The starting design is a 64-residue minibinder whose two helices lie along the helical surface of a four helix bundle protein from Luteitalea. The structures and effects described here all come from prediction, and no binding has been measured.

Target sequence: MSELPRQDLVARARVFSVRLLKVCEGLFRDPGCSRRFVENLAAAGTAIGQNLSEAQSSMSRRQMAQCYRVALRESREARHSLQIVHDLHKGDASEVAWLAGEANEFIAMLVTSVRRLDEPADRDGSLR

Starting binder: DGAVVAEFLARVPEVNVRRVLAMAADAKAEDGDGDDDDEELLRSIRRKLEYTLSVFDEFLRERQ

Folding the sequences together gives this model.
């Protein structure tokens, strides 16, 4: 039995992005919500999948790590913004909570990925 | 209405491109590895916009 590789993470980020855009459309129509805040949330959230997909096309380990660092930063920004949305009782509460949980999962996975790419591989030679 | 959705969808790629350009400017601080990377930057931007448009297509399909 085989496990799906990094493409499973990219597919997961696509689902996140589509559901995020649905929530953000509703917030964009709400006169009590800053449109700049909603635009930034949507941009941060969709950038997660952009950078995960870009990492798969990277020509070098350095470029891949940079893509993952950007995706990690964007995941943290998205989670923070979604927590604000939840605390202000805006949008569908269950969707907002699900999105924040997914952003948290992206953070956990990306911390591990960045750490692995930043490791020197000089002691046992298995990584180089 | 449809005008509001169009306005929202137009703003997201604009913000994303600004973020990509800021990242490219920060990469200049690396050890001089950006000398012939303009073509790669353009290909990266193209792939990221392609991804974003495919997400927009799915979002619009599911709104029905």
């Amino acid at each position: 039995m085989s496990e799906l590789p990094r493409q499973d993470l990219v597919a997961r980020a696509r689902v996140f992005s589509v559901r995020l855009l649905k929530v953000c459309e509703g917030l964009f129509r709400d006169p009590g919500c800053s449109r700049r805040f909603v635009e930034n949330l949507a941009a941060a959230g969709t950038a997660i999948g952009q950078n995960l997909s870009e990492a798969q096309s990277s020509m070098s380990r350095r470029q891949m790590a940079q893509c993952y660092r950007v995706a990690l930063r964007e995941s943290r920004e998205a989670r923070h913004s979604l927590q604000i949305v939840h605390d202000l009782h805006k949008g569908d509460a269950s969707e907002v909570a699900w999105l924040a949980g997914e952003a948290n999962e992206f953070i956990a996975m990306l911390v591990t990925s960045v750490r692995r790419l930043d490791e020197p591989a000089d002691r046992d030679g298995s990584l180089r | 209405d449809g005008a509001v959705v169009a306005e929202f969808l137009a703003r997201v790629p604009e913000v994303n491109v600004r973020r990509v350009l800021a990242m490219a400017a920060d990469a200049k601080a690396e050890d001089g590895d950006g000398d012939d990377d303009d073509e790669e930057l353009l290909r990266s931007i193209r792939r990221k916009l392609e991804y974003t448009l495919s997400v927009f297509d799915e979002f619009l399909r599911e709104r029905q």

On the binder's first helix, F8 rests among target residues L21, C24, E25, F28 and A42, while V12 and V15 cover the target's A42 and A43. On the second helix, V55, F56 and F59 line the target's S17 to E25 stretch. Salt bridges flank these contacts. Each candidate carries mutations in the binder and is compared with the parent sequence, the best design up to that point.

With F8Q+K48L, the modelled interface deteriorates sharply. Glutamine reaches only target F28 and R35, leaving the rest of the phenylalanine's site, and leucine cannot keep the lysine's hydrogen bond to target N51. Either loss could be responsible.

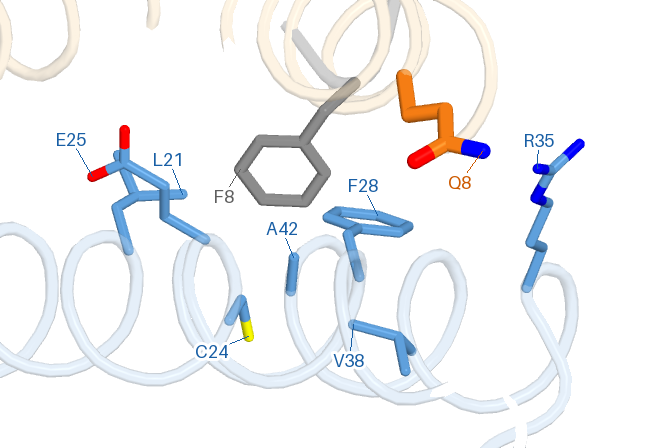
F8Q beside target L21, C24, E25 and F28, with the old side chain gray, the new one orange and target residues blue. In every panel, a dashed line is a polar contact in that particular model; the text goes by what most predictions agree on, which may be fewer bonds.

F59A is predicted to diminish binding greatly. The ring spans target L21, K22 and E25, whereas alanine touches only L21. Lysine and glutamate have nonpolar stems beneath their charges, and covering these probably matters.

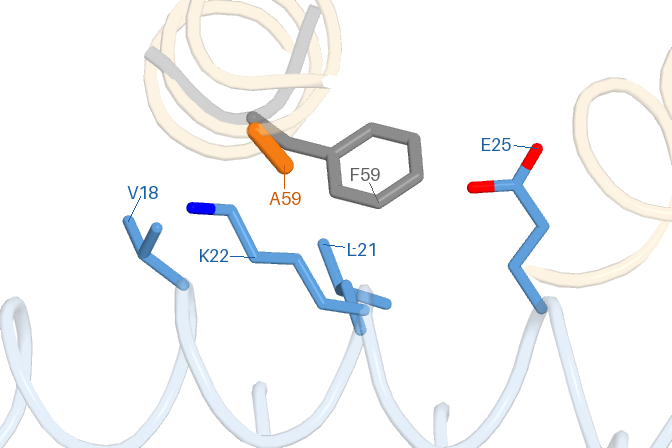
F59A with target L21, K22 and E25.

The modelled interface also deteriorates with N16Y+K48T. Tyrosine trades the asparagine's hydrogen bond to target T46 for contact with A47 and Q50. Threonine still meets target Q50 but no longer N51 or E54. Both mutations remove polar contacts, and their effects cannot be separated.

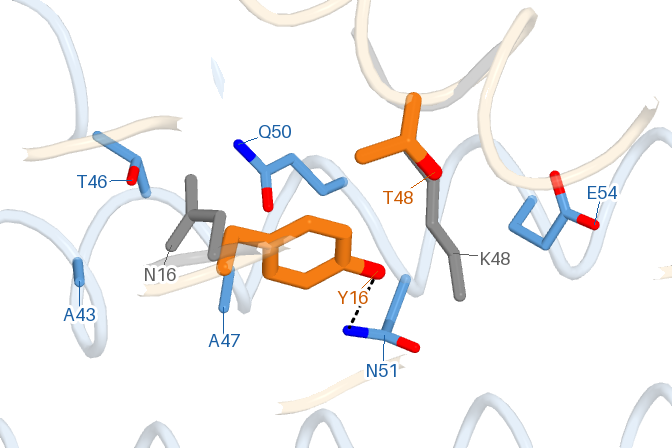
N16Y+K48T with target T46, A47, Q50, N51 and E54.

F8K+R47L is predicted to diminish binding. Lysine leaves most of the aromatic site and brings a positive charge close to target R35. Leucine gives up the arginine's salt bridge to target E54, and a new one from binder K48 evidently does not make up for the changes.

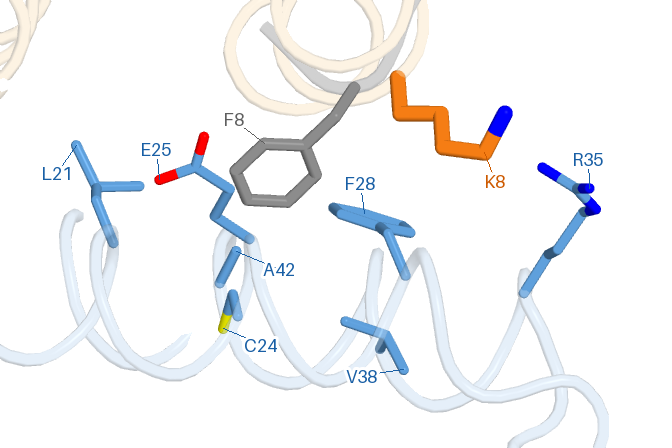
F8K with target L21, F28, R35 and A42.

For F8E+R63K, the modelled interface again deteriorates. K63 keeps the salt bridge to target E25, so suspicion falls on position 8. Glutamate pairs with target R35, but sits near the like-charged E39 and abandons L21 and C24. A surface ion pair seems a poor exchange for a sheltered ring.

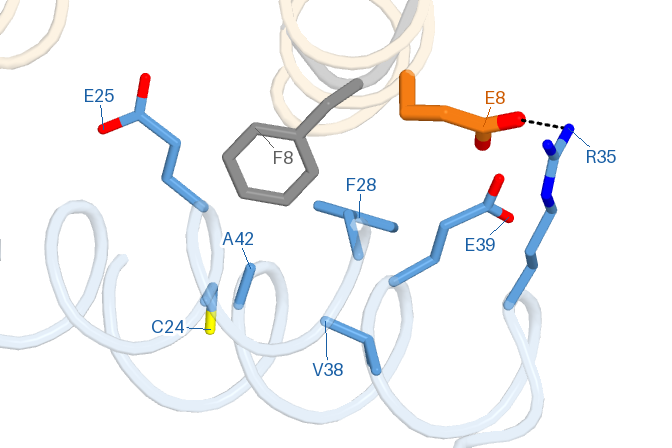
F8E with target C24, F28, R35 and E39.

S54Q+F59W is predicted to diminish binding. Tryptophan covers the same target residues as phenylalanine, L21, K22 and E25. Glutamine still hydrogen-bonds to target R14, although the accompanying backbone bond disappears. That loss or a poorer fit of the larger ring could account for the result.

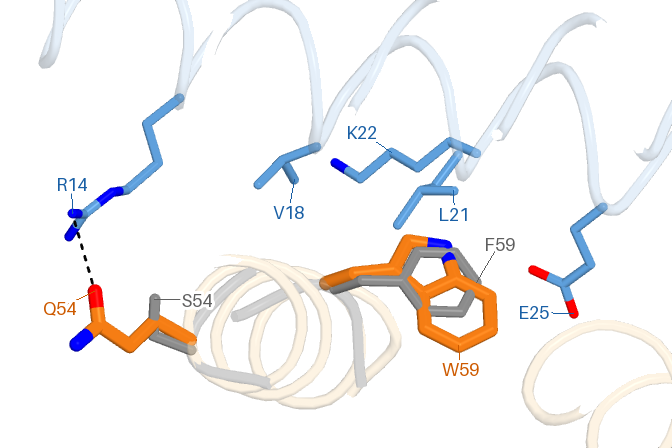
S54Q+F59W with target R14, L21, K22 and E25.

V12L+N16R makes the modelled interface deteriorate severely. Leucine stays against target A42, and arginine keeps a hydrogen bond to T46 while shifting from A43 to A47. The contacts do not explain so large a drop, though both side chains are bigger and may crowd this surface.

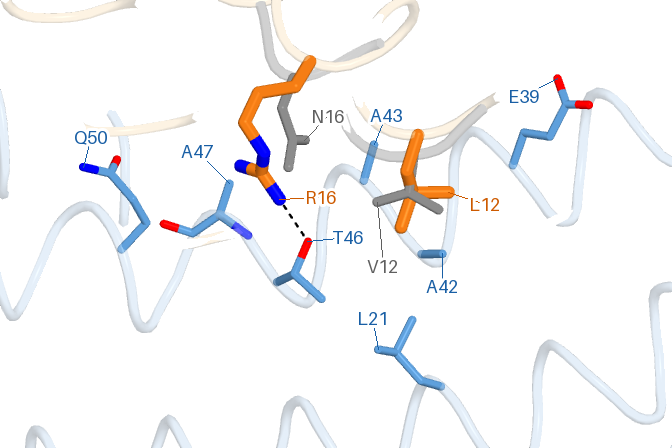
V12L+N16R with target A42, A43, T46 and A47.

V12M alone is predicted to diminish binding. Methionine extends beyond target A42 to E39 and A43, but binder V15 and N16 lose their contact with A43. The longer side chain appears to displace its neighbours.

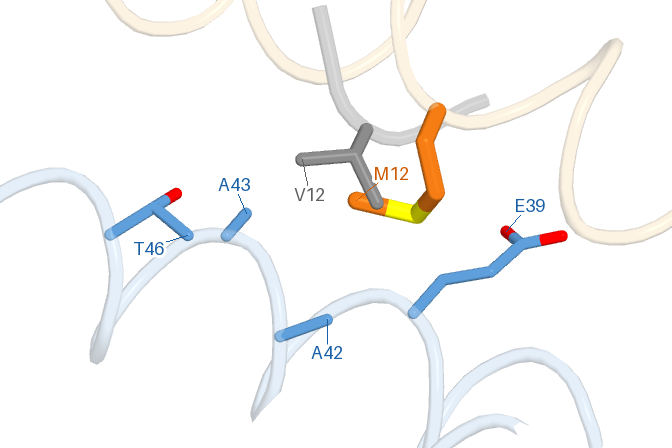
V12M with target E39, A42 and A43.

The modelled interface deteriorates under R11W. Tryptophan adds contact with target F28 and stays beside E39, but cannot form the arginine's salt bridge with it. Charge seems more useful here than extra aromatic surface.

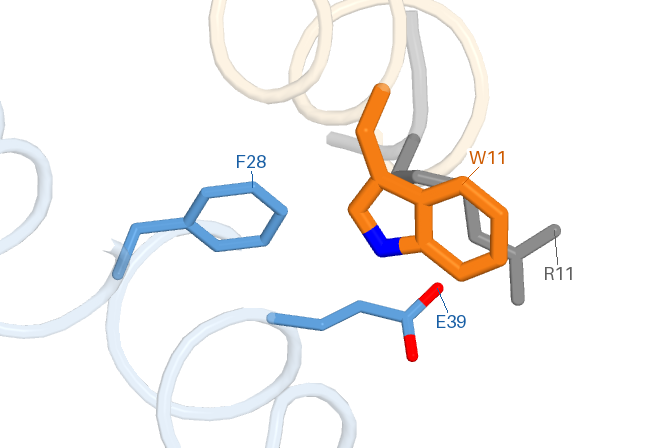
R11W with target F28 and E39.

R47K+V55Q is predicted to diminish binding substantially. K47 loses the salt bridge to target E54, although binder K48 picks one up. Glutamine hydrogen-bonds to target S17 and the backbone of T46, where valine simply rested against S17. Polar groups must shed water to enter an interface, and these bonds may not repay that cost.

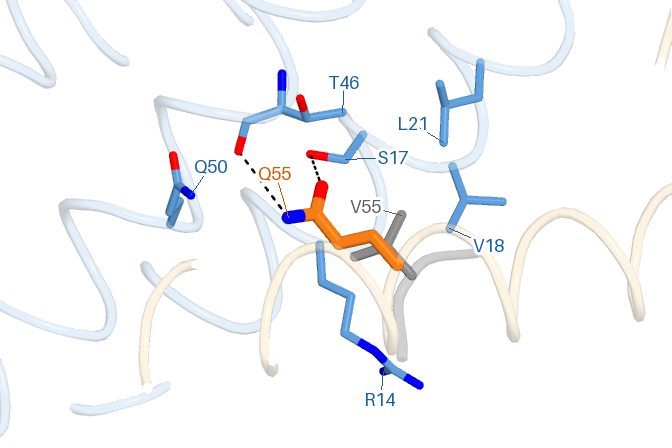
V55Q with target S17, L21 and T46.

E7M+R11H causes the modelled interface to deteriorate. Methionine leaves target F28 and only grazes R35, with which the glutamate formed a salt bridge. Histidine stays next to target E39 without the arginine's ion pair. As with R11W, the result suggests that complementary charge is useful along this edge.

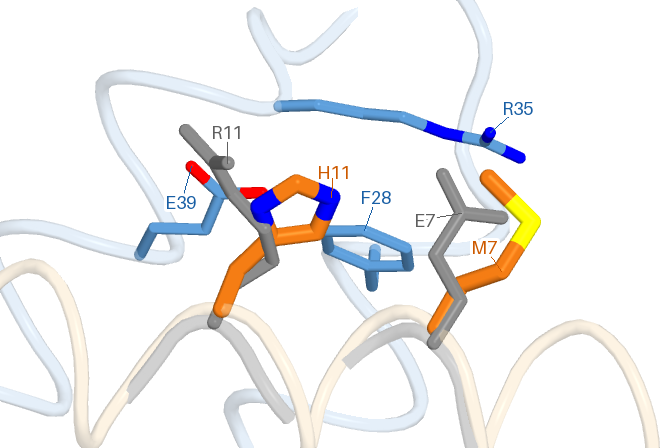
E7M+R11H with target F28, R35 and E39.

E58Y leaves predicted binding essentially unchanged. The side chain swaps contact with target V18 for R14, while binder K48 loses its hold on target N51 and E54. Position 58 looks tolerant, but the starting design remains the parent sequence.

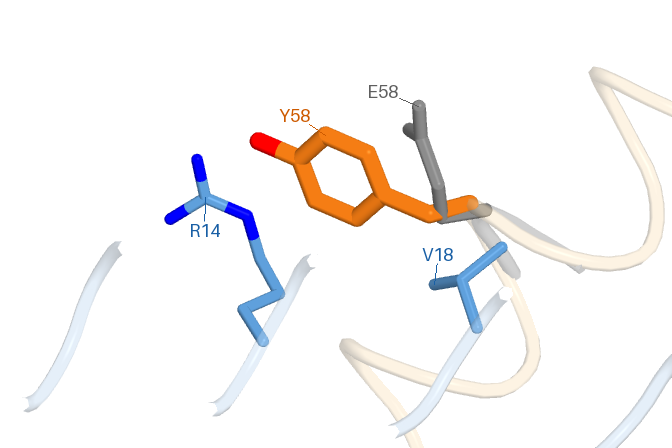
E58Y with target R14 and V18.

With V12T+E30G, the modelled interface deteriorates. Threonine still meets target A42, and position 30 has no stable target contact before or after, so the contacts offer little explanation. A hydroxyl against alanine may be unfavourable, or glycine may loosen the first helix.

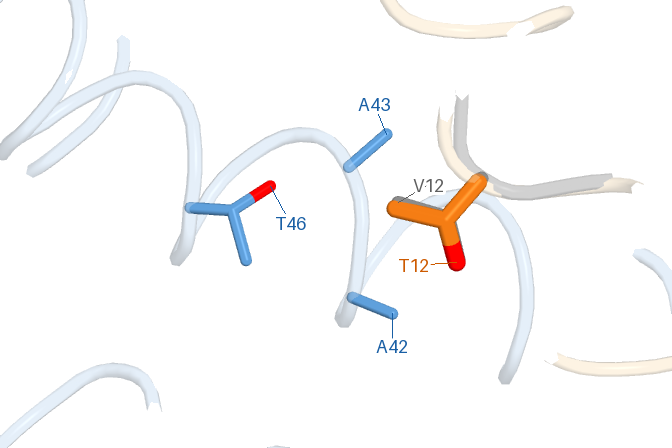
V12T with target A42, A43 and T46.

With V55I+E62Q, the modelled interface improves, and this candidate becomes the parent sequence. Isoleucine keeps the valine's contact with target S17 and extends to R14 and L21. Glutamine replaces the salt bridge to target K22 with a hydrogen bond. Added nonpolar contact is a plausible cause, consistent with the V55Q result, but neither mutation is tested alone.

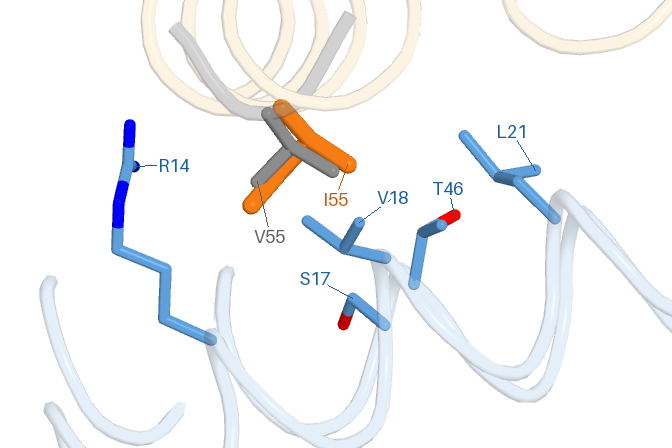
V55I with target R14, S17 and L21.

M23P is predicted to diminish binding drastically. In the parent sequence, methionine lies against target V70, R73 and E74, whereas proline makes no lasting contact. Proline also lacks the amide hydrogen needed within a helix, so it probably distorts the binder here.

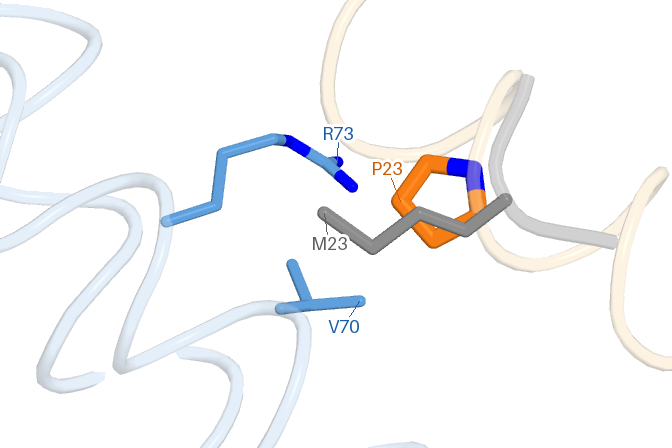
M23P with target V70 and R73, the old binder superimposed on the new pose.

F8S+Q62L makes the modelled interface deteriorate. Serine retains only target F28 from the ring's site, and leucine, unable to hydrogen-bond to target K22, hardly reaches it. As with every other replacement of F8, binder V4 also slips off target F28, suggesting that the ring positions the start of the helix.

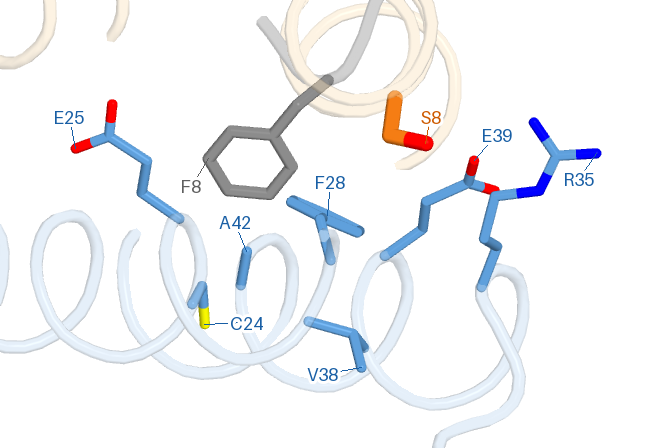
F8S with target C24, E25, F28 and A42.

M23D is predicted to boost binding, and it is carried forward. Aspartate keeps the methionine's contact with target V70 and forms a salt bridge with R73, which apparently outweighs its closeness to the like-charged E74. The gain may also reflect wider adjustments: binder N16 switches its hydrogen bond from target T46 to Q50, although binder I55 loses contact with target L21.

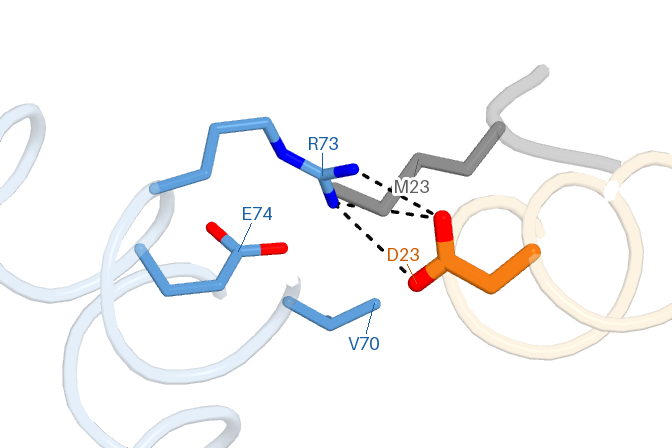
M23D with target V70, R73 and E74.

The best design overall is therefore V55I+E62Q+M23D, whose interface is confidently predicted and improves on the starting model.

Final binder: DGAVVAEFLARVPEVNVRRVLADAADAKAEDGDGDDDDEELLRSIRRKLEYTLSIFDEFLRQRQ

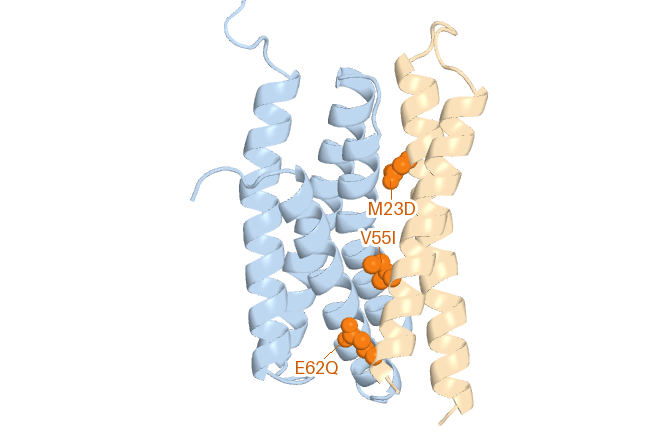
The final complex, with the target pale blue, the binder pale orange and the side chains that differ from the start as orange spheres.

For this target, the predictions favor phenylalanines at binder positions 8 and 59, covering the target surface around L21, K22, C24, E25 and F28. The evidence is direct for F59, while F8 is only ever changed alongside another residue. They also favor compact nonpolar side chains nearby: valine at 12 against target A42, and isoleucine at 55 against target R14 and S17.

Around this core, the models prefer matched charges: binder E7 with target R35, R11 with target E39, D23 with target R73, and R47 with target E54. Binder N16, K48, S54 and Q62 supply hydrogen bonds, though their individual worth is unresolved. Binder R19 and Y51 make persistent contacts but are untested, and position 58 has some latitude. The predictions argue against polar or charged replacements for F8, a small residue at 59, extra bulk at 12, loss of the positive charge at 11, and proline at 23.